# Reading a nanobody interface on a bacterial KOW domain protein

The starting design is a nanobody set against a bacterial KOW domain-containing protein.

Target sequence: MYLIHAAPKKIKLILNILKKVEELKVYETKLPDYLFVNVDPSRFLPEEFVTAARIEYFKGSYTTFLKDAGRISELIKKEIYPPGTPVRIVGGRYEGFSGIVKGMSGEKYNVEVSVWGAILRAECPPSEVKKTEARF

Starting nanobody: QVQLQESGGGLVQPGGSLRLSCAASGFFILLVNMRWYRQAPGEEREFVAFISRLGGTTNYADSVKGRFTISRDNGKNTLYLQMNSLKPEDTAVYFCVADVYNRVFSWGQGTQVTVSS

Predicted structure:
Amino acid sequence: MYLIHAAPKKIKLILNILKKVEELKVYETKLPDYLFVNVDPSRFLPEEFVTAARIEYFKGSYTTFLKDAGRISELIKKEIYPPGTPVRIVGGRYEGFSGIVKGMSGEKYNVEVSVWGAILRAECPPSEVKKTEARF
Amino acid sequence: QVQLQESGGGLVQPGGSLRLSCAASGFFILLVNMRWYRQAPGEEREFVAFISRLGGTTNYADSVKGRFTISRDNGKNTLYLQMNSLKPEDTAVYFCVADVYNRVFSWGQGTQVTVSS
């Protein structure tokens, strides 16, 4: 299948053009800026839309694409602490200690934890970590 | 499971080059904007480069313009940072970052880049 990625207003216009083309089957997404089509749409669009969009052959499955879009939509609902964020551990092995977020491994934080003068690295699910009150 | 994993860091002499990679798993990177950030010991996190979901828009920090090039390969689900003319002040841990709709949802673990004689 081919993926069309463009600004939402352009996607609406592209959709209106492509729906009239009998050779094309158009697959809408839950996302306002993506469309899928069964064949290369470039020859059916005005040049201005071809240059304003990213048109790519998509090797993945349409179903997996929708699943990923849904998961990302859920993930962005929660605050993600960037590297350098001071935190308190509120669950798990290091509960009660302080640390610094160093990044992520999968969906867990990598936290540099200070434990009685030692520096340890811990992987903490977001539920076990709270951003501390800023002193800035 | 969403994951970003950086690689390609290391020790390099001033004036040298490195290419960082960020492999994504559990999602298609074509769905998201991608960024590089860096952090040196004792310093605040610094923006390095941005590439849009469309890939047509890139932005760089002034300190790296003309030396660094961000790129993406959606087919390989991988983000790149080509770093040329490296300087000691480029020494940092480099992070790849995924965001959409101005919301960050993933950071990598980071890869160390050290520029020293």
């Amino acid at each position: 299948m081919y993926l069309i990625h463009a600004a939402p207003k352009k996607i609406k216009l592209i959709l209106n053009i492509l729906k009239k083309v009998e050779e094309l089957k158009v697959y809408e997404t839950k996302l306002p800026d993506y469309l899928f089509v069964n064949v290369d749409p470039s020859r059916f669009l005005p040049e201005e839309f071809v240059t304003a969009a990213r048109i790519e052959y998509f090797k993945g499955s349409y179903t997996t694409f929708l699943k990923d879009a849904g998961r990302i939509s859920e993930l962005i609902k929660k605050e993600i602490y960037p590297p350098g964020t001071p935190v308190r551990i509120v669950g798990g092995r290091y509960e009660g200690f302080s640390g610094i977020v160093k990044g992520m491994s999968g969906e867990k934080y990598n936290v540099e934890v200070s434990v009685w003068g030692a520096i340890l690295r811990a992987e903490c699910p977001p539920s076990e970590v709270k951003k501390t009150e800023a002193r800035f | 499971q969403v994951q970003l994993q950086e690689s390609g860091g290391g020790l390099v002499q001033p004036g040298g080059s490195l290419r960082l990679s960020c492999a994504a798993s559990g999602f298609f990177i074509l769905l998201v904007n991608m960024r590089w950030y860096r952090q040196a010991p004792g310093e605040e996190r610094e923006f390095v480069a941005f590439i849009s979901r469309l890939g047509g828009t890139t932005n760089y920090a002034d300190s790296v313009k003309g030396r660094f090039t961000i790129s993406r390969d959606n087919g390989k689900n991988t983000l790149y940072l080509q770093m040329n003319s490296l300087k000691p002040e480029d020494t940092a841990v480099y992070f790849c970052v995924a965001d959409v709709y101005n919301r960050v949802f993933s950071w990598g673990q980071g890869t160390q880049v050290t520029v020293s004689s």

All structures and binding effects here are computed predictions, not experimental findings. Numbering is sequential along each chain, rather than by an antibody scheme. Substitutions always refer to the binder.

The binder's CDR1 loop lies on a largely hydrophobic target patch around Tyr34, Phe58 and Phe65. CDR2 reaches target His5 and Asp33, CDR3 rests on the helix bearing Ile72, Leu75 and Ile76, and the framework meets target Pro82, Pro83 and Met104.

## 1. L31V

Q: Leu31 in CDR1 packs against target Tyr34, Phe65, Asp68, Ala69 and Ile72. Compared with the start, does L31V improve predicted binding?

A: No, it declines sharply, and no reliable pose emerges. In this setting, the shorter valine may leave the patch underfilled.

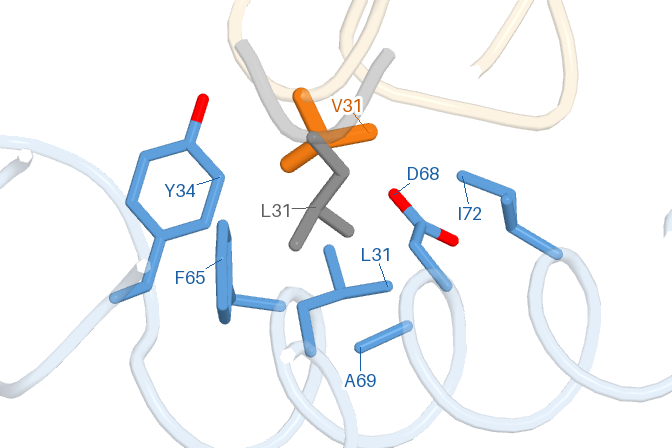
L31V beside target Tyr34, Phe65 and Ile72, with the old side chain gray, the new one orange and target residues blue. Only one of the repeated predictions is pictured each time, with dashes for its possible hydrogen bonds; some don't hold up in repeat predictions, and the text doesn't count them.

## 2. F28W/L31T/V32I

Q: In CDR1, Phe28 contacts target Phe58, Gly60, Thr64, Phe65 and Asp68, while Leu31 and Val32 share target Ile72. Is predicted binding impaired by F28W/L31T/V32I?

A: Yes, severely, leaving the pose uncertain. Tryptophan may crowd the patch and polar threonine may suit it poorly, but their effects cannot be separated.

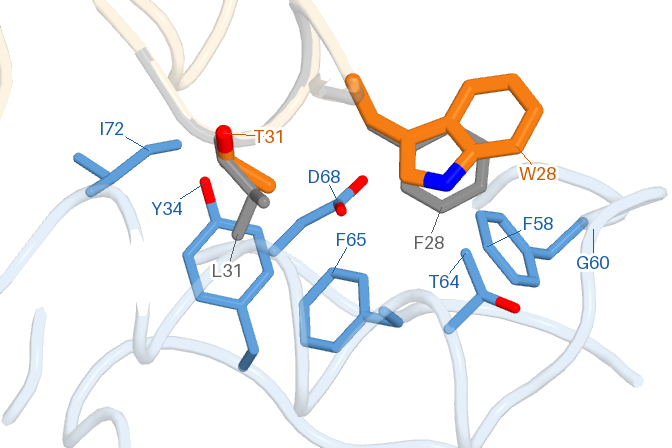
F28W and L31T near target Tyr34, Phe58 and Phe65.

## 3. F28L/L54E/R103S

Q: Phe28 lies against target Phe58 and Phe65, Leu54 in CDR2 against target His5 and Ala6, and Arg103 in CDR3 hydrogen-bonds to target Ile76's backbone. Which way, if any, would F28L/L54E/R103S move predicted binding?

A: Steeply downward, with no dependable pose. Losing an aromatic ring, adding charge at a packing site or shortening residue 103 could each contribute.

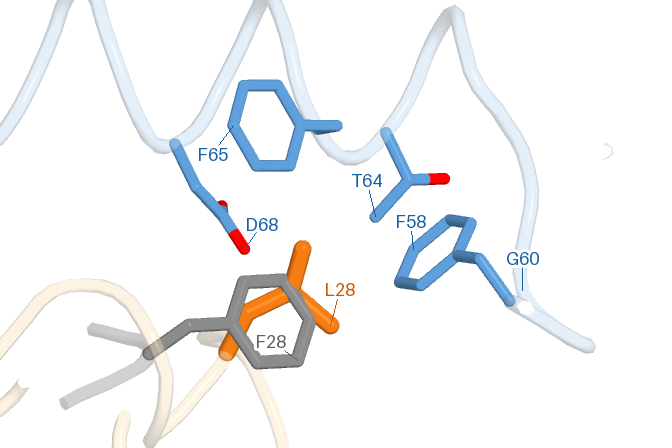
F28L near target Phe58, Thr64 and Phe65.

## 4. R53S/Y101R/R103K

Q: Arg53 in CDR2 packs on target His5 and forms a salt bridge with Asp33. In CDR3, Tyr101 grazes target Ile76, which Arg103 holds. Would R53S/Y101R/R103K tighten or loosen the modelled grip?

A: Tighten it, making this candidate the current lead. Ser53 only brushes target His5 and Tyr34, Arg101 grazes Ile76, and Lys103 keeps the packing without the hydrogen bond. Binder Val100 shifts from target Ile76 to Ile72. These contacts do not explain the gain.

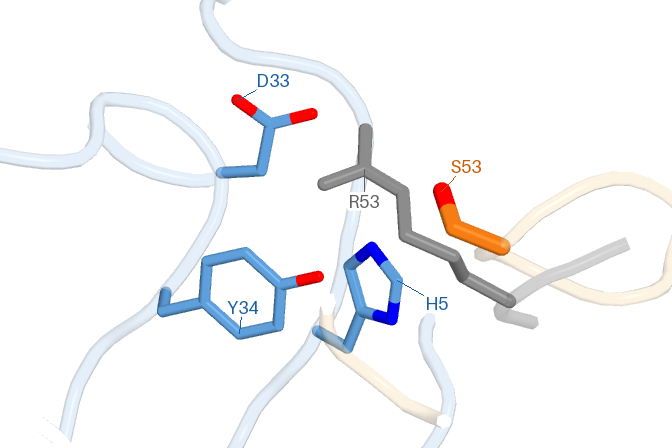
R53S near target His5, Asp33 and Tyr34.

## 5. L30I/L31V/F105L

Q: In CDR1, Leu30 contacts target Leu3, Tyr34, Phe58 and Phe65, next to binder Leu31. Phe105 in CDR3 covers target Ile72, Leu75 and Ile76. Does L30I/L31V/F105L improve predicted binding over the current lead?

A: No, it falls greatly, and the pose is unresolved. L31V, already costly alone, is a suspect, as is losing Phe105's ring.

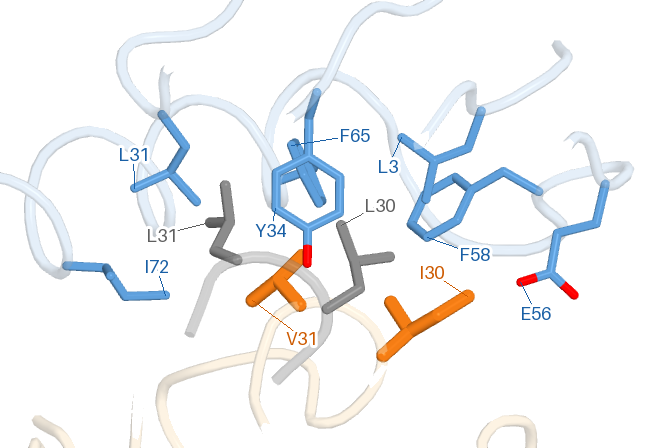
L31V and L30I near target Leu3, Tyr34 and Phe65.

## 6. G55W/R101I/K103V

Q: Gly55 in CDR2 skims target Arg54, Arg101 skims target Ile76, and Lys103 packs against it. Does G55W/R101I/K103V impair modelled binding?

A: Yes, heavily, with no trustworthy pose. Tryptophan may not fit where glycine sits, or branched residues may distort CDR3.

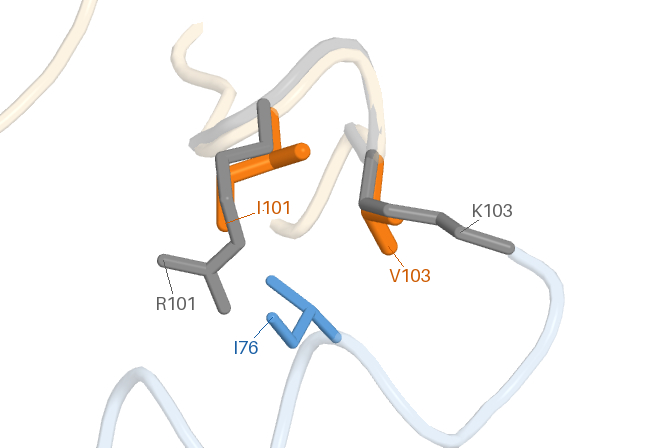
K103V and R101I near target Ile76.

## 7. G26Q/V32Y/S53G

Q: In CDR1, Gly26 lightly touches target Asp68 and Val32 target Ile72. Ser53 brushes target His5 and Tyr34. Where would G26Q/V32Y/S53G take predicted binding?

A: Far downward, without a settled pose. Such faint contacts explain little, so altered loop shape may be responsible.

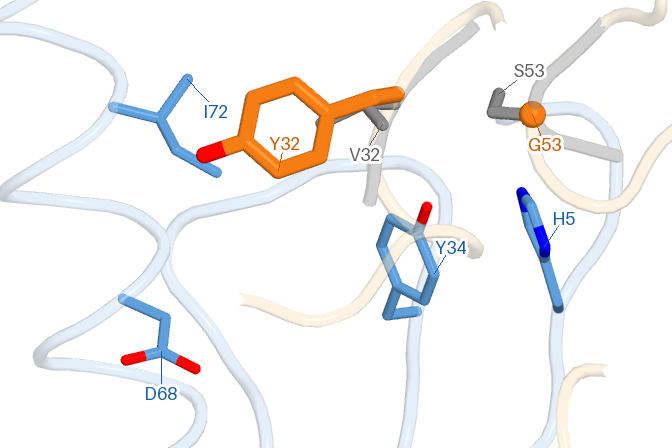
V32Y and S53G near target His5, Tyr34 and Ile72.

## 8. L30M/L31F/F105Y

Q: Leu30 and Leu31 share target Tyr34 and Phe65, and Phe105 rests on the Ile72 helix. Would L30M/L31F/F105Y tighten or loosen the predicted grip?

A: Loosen it greatly, leaving no clear pose. A ring at 31 may be too bulky, or tyrosine's hydroxyl may suit the hydrophobic helix face poorly.

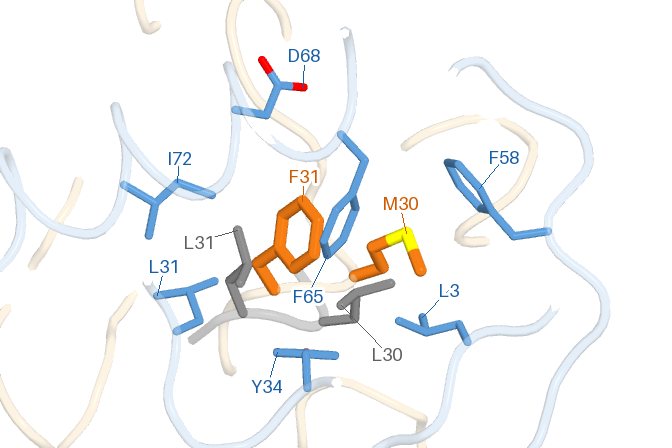
L31F and L30M near target Tyr34, Phe58 and Phe65.

## 9. L30I

Q: Leu30 packs against target Leu3, Tyr34, Phe58 and Phe65, and its backbone hydrogen-bonds to Tyr34. Does L30I improve predicted binding over the current lead?

A: Yes, and it becomes the current lead. Ile30 keeps only the Leu3 packing and the hydrogen bond, so added contact is not the explanation. Candidate 5's decline probably involved its other substitutions.

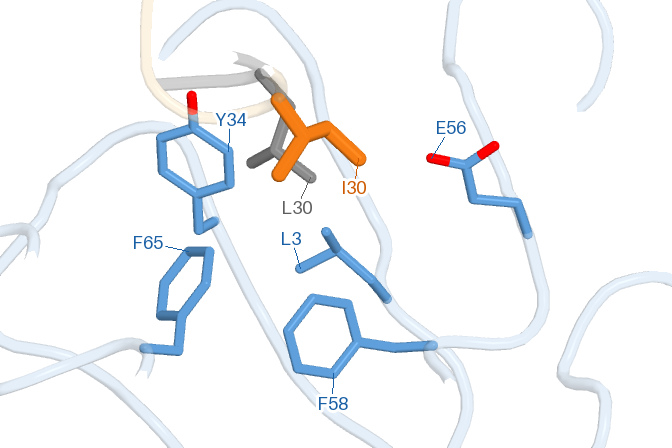
L30I near target Leu3, Tyr34 and Phe58.

## 10. L31Y/V100F/F105M

Q: Leu31 reaches from target Tyr34 to Ile72, which Val100 and Phe105 in CDR3 also contact. Is predicted binding impaired by L31Y/V100F/F105M?

A: Yes, badly, and the pose is unreliable. As in candidate 8, a ring enters position 31 while Phe105 is replaced, and either could be the cause.

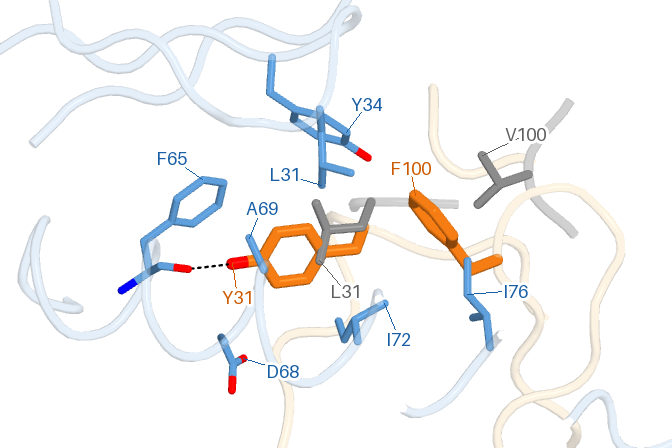
L31Y and V100F near target Tyr34, Ile72 and Ile76.

## 11. L31I/V100Y/N102G

Q: Leu31 sits against target Tyr34, Phe65 and the Ile72 helix, Val100 touches target Ile72, and Asn102 in CDR3 has no lasting contact. Which way would L31I/V100Y/N102G move predicted binding?

A: Upward, and all three carry forward. Tyr100 spans target Leu31, Asp33, Ile72 and Ile76 and hydrogen-bonds to Asp33. Ile31 keeps target Tyr34 and Phe65, adding a backbone hydrogen bond to Tyr34, while Gly102 makes no steady contact.

Binder Arg101 now forms a salt bridge with target Asp33 and Leu54 packs on target Arg54, though Phe28 loses its packing on target Asp68. Tyrosine plausibly helps by serving both hydrophobic and polar neighbors, but its share is not isolated.

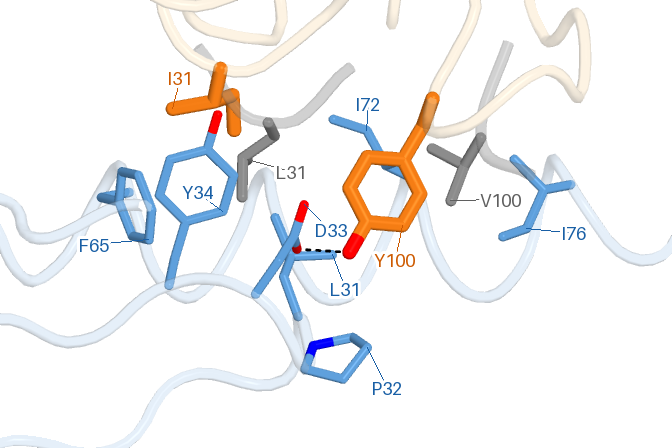
L31I and V100Y near target Asp33, Tyr34 and Ile72.

## 12. I30S/I31V/L54W

Q: Ile30 now touches target Phe58, Ile31 holds target Tyr34 and Phe65, and Leu54 meets target His5 and Arg54. Would I30S/I31V/L54W tighten or loosen the modelled grip?

A: Tighten it, giving a new current lead. Trp54 spreads over target Leu3, His5, Tyr34, Arg54 and Glu56, hydrogen-bonding to His5 and Tyr34. Ser30 only grazes target Tyr34, Val31 keeps its predecessor's contacts, and Tyr100 gains target Pro32 as Phe27 loosens from target Ile72.

The broad indole ring may drive the gain. Valine at 31, costly in candidate 1, is now tolerated, perhaps because Tyr100 and Trp54 supply nearby packing.

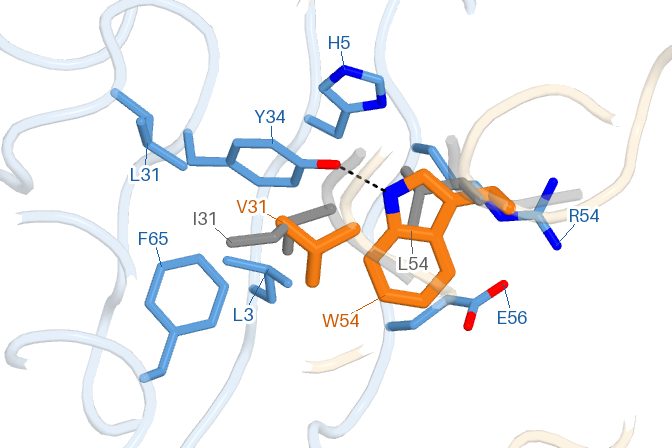
L54W and I31V near target His5, Tyr34 and Arg54.

## 13. D99E

Q: Asp99 in CDR3 has no persistent target contact. Does D99E improve predicted binding over the current lead?

A: No, it is on a par, so Asp99 stays. Glu99 keeps the charge and likewise makes no steady contact. Binder Arg101 loses its salt bridge to target Asp33, suggesting that this pairing is dispensable.

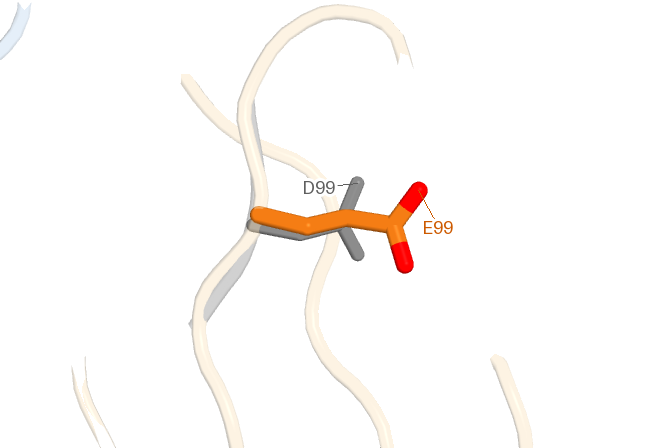
D99E, with no target residue close enough to be drawn.

## 14. Y100E

Q: Tyr100 packs against target Leu31, Pro32, Asp33, Ile72 and Ile76, hydrogen-bonding to Asp33. Is predicted binding impaired by Y100E?

A: Yes, drastically, and no credible pose remains. Glutamate probably sacrifices hydrophobic packing while bringing negative charge beside target Asp33.

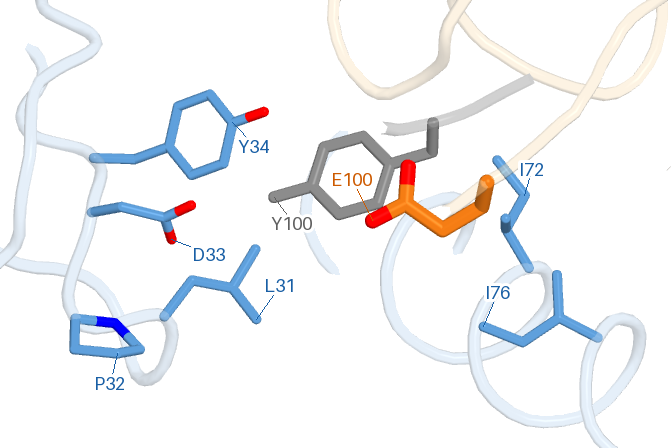
Y100E near target Leu31, Asp33 and Ile72.

## 15. F27V/F28L/R101P

Q: In CDR1, Phe27 grazes target Asp68 and Ile72, and Phe28 contacts target Phe58, Gly60, Thr64 and Phe65. Arg101 meets target Pro8 and Asp33. Where would F27V/F28L/R101P take predicted binding?

A: Sharply downward, with the pose in doubt. F28L recurs from candidate 3, hinting that the ring matters, though proline could also distort CDR3.

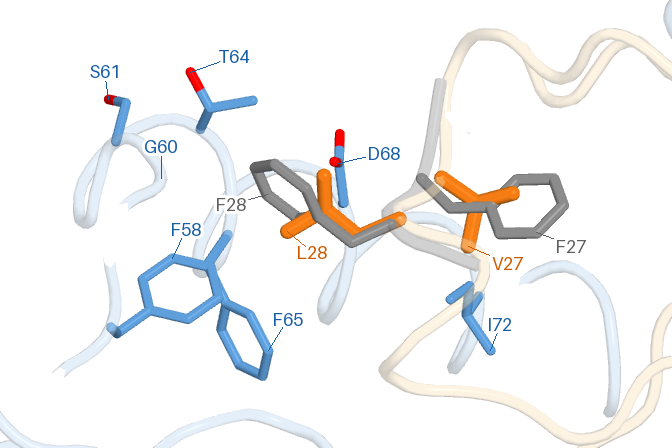
F28L and F27V near target Phe58, Phe65 and Asp68.

## The resulting design

Candidate 12 is the best overall, with a confidently modelled interface and far better predicted binding than the start. It carries L30S/L31V/R53S/L54W/V100Y/Y101R/N102G/R103K.

Final nanobody: QVQLQESGGGLVQPGGSLRLSCAASGFFISVVNMRWYRQAPGEEREFVAFISSWGGTTNYADSVKGRFTISRDNGKNTLYLQMNSLKPEDTAVYFCVADYRGKVFSWGQGTQVTVSS

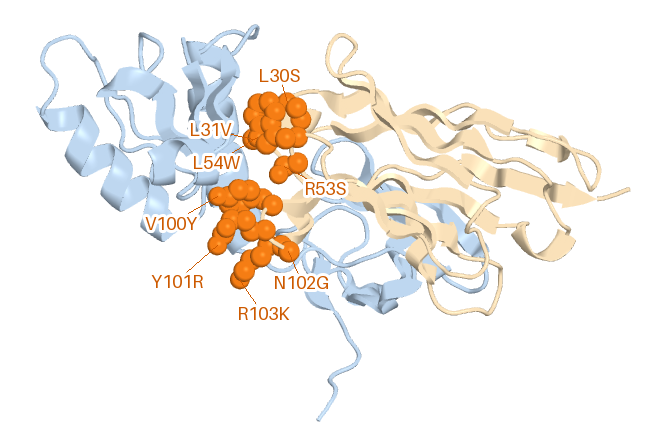
The final complex, with the target pale blue, the binder pale orange and side chains that differ from the start as orange spheres.

## What this target wants

The predictions favor aromatic anchors: binder Phe28 against target Phe58 and Phe65, Trp54 across target His5 and Tyr34, Tyr100 between target Asp33 and the Ile72 helix, and Phe105 on that helix. Of these, only position 100 is tested alone.

Binder position 31 suits an aliphatic residue, with valine tolerated only in the later setting, while 30 and 53 can be small. Arg101 and Lys103 add contacts around target Asp33 and Ile76. Framework residues Arg45, Phe95 and Trp107, never varied, cover the target's Pro82 and Pro83 region.

The predictions argue most directly against glutamate at 100. Combined substitutions also suggest avoiding rings at 31 and replacements for Phe28 or Phe105.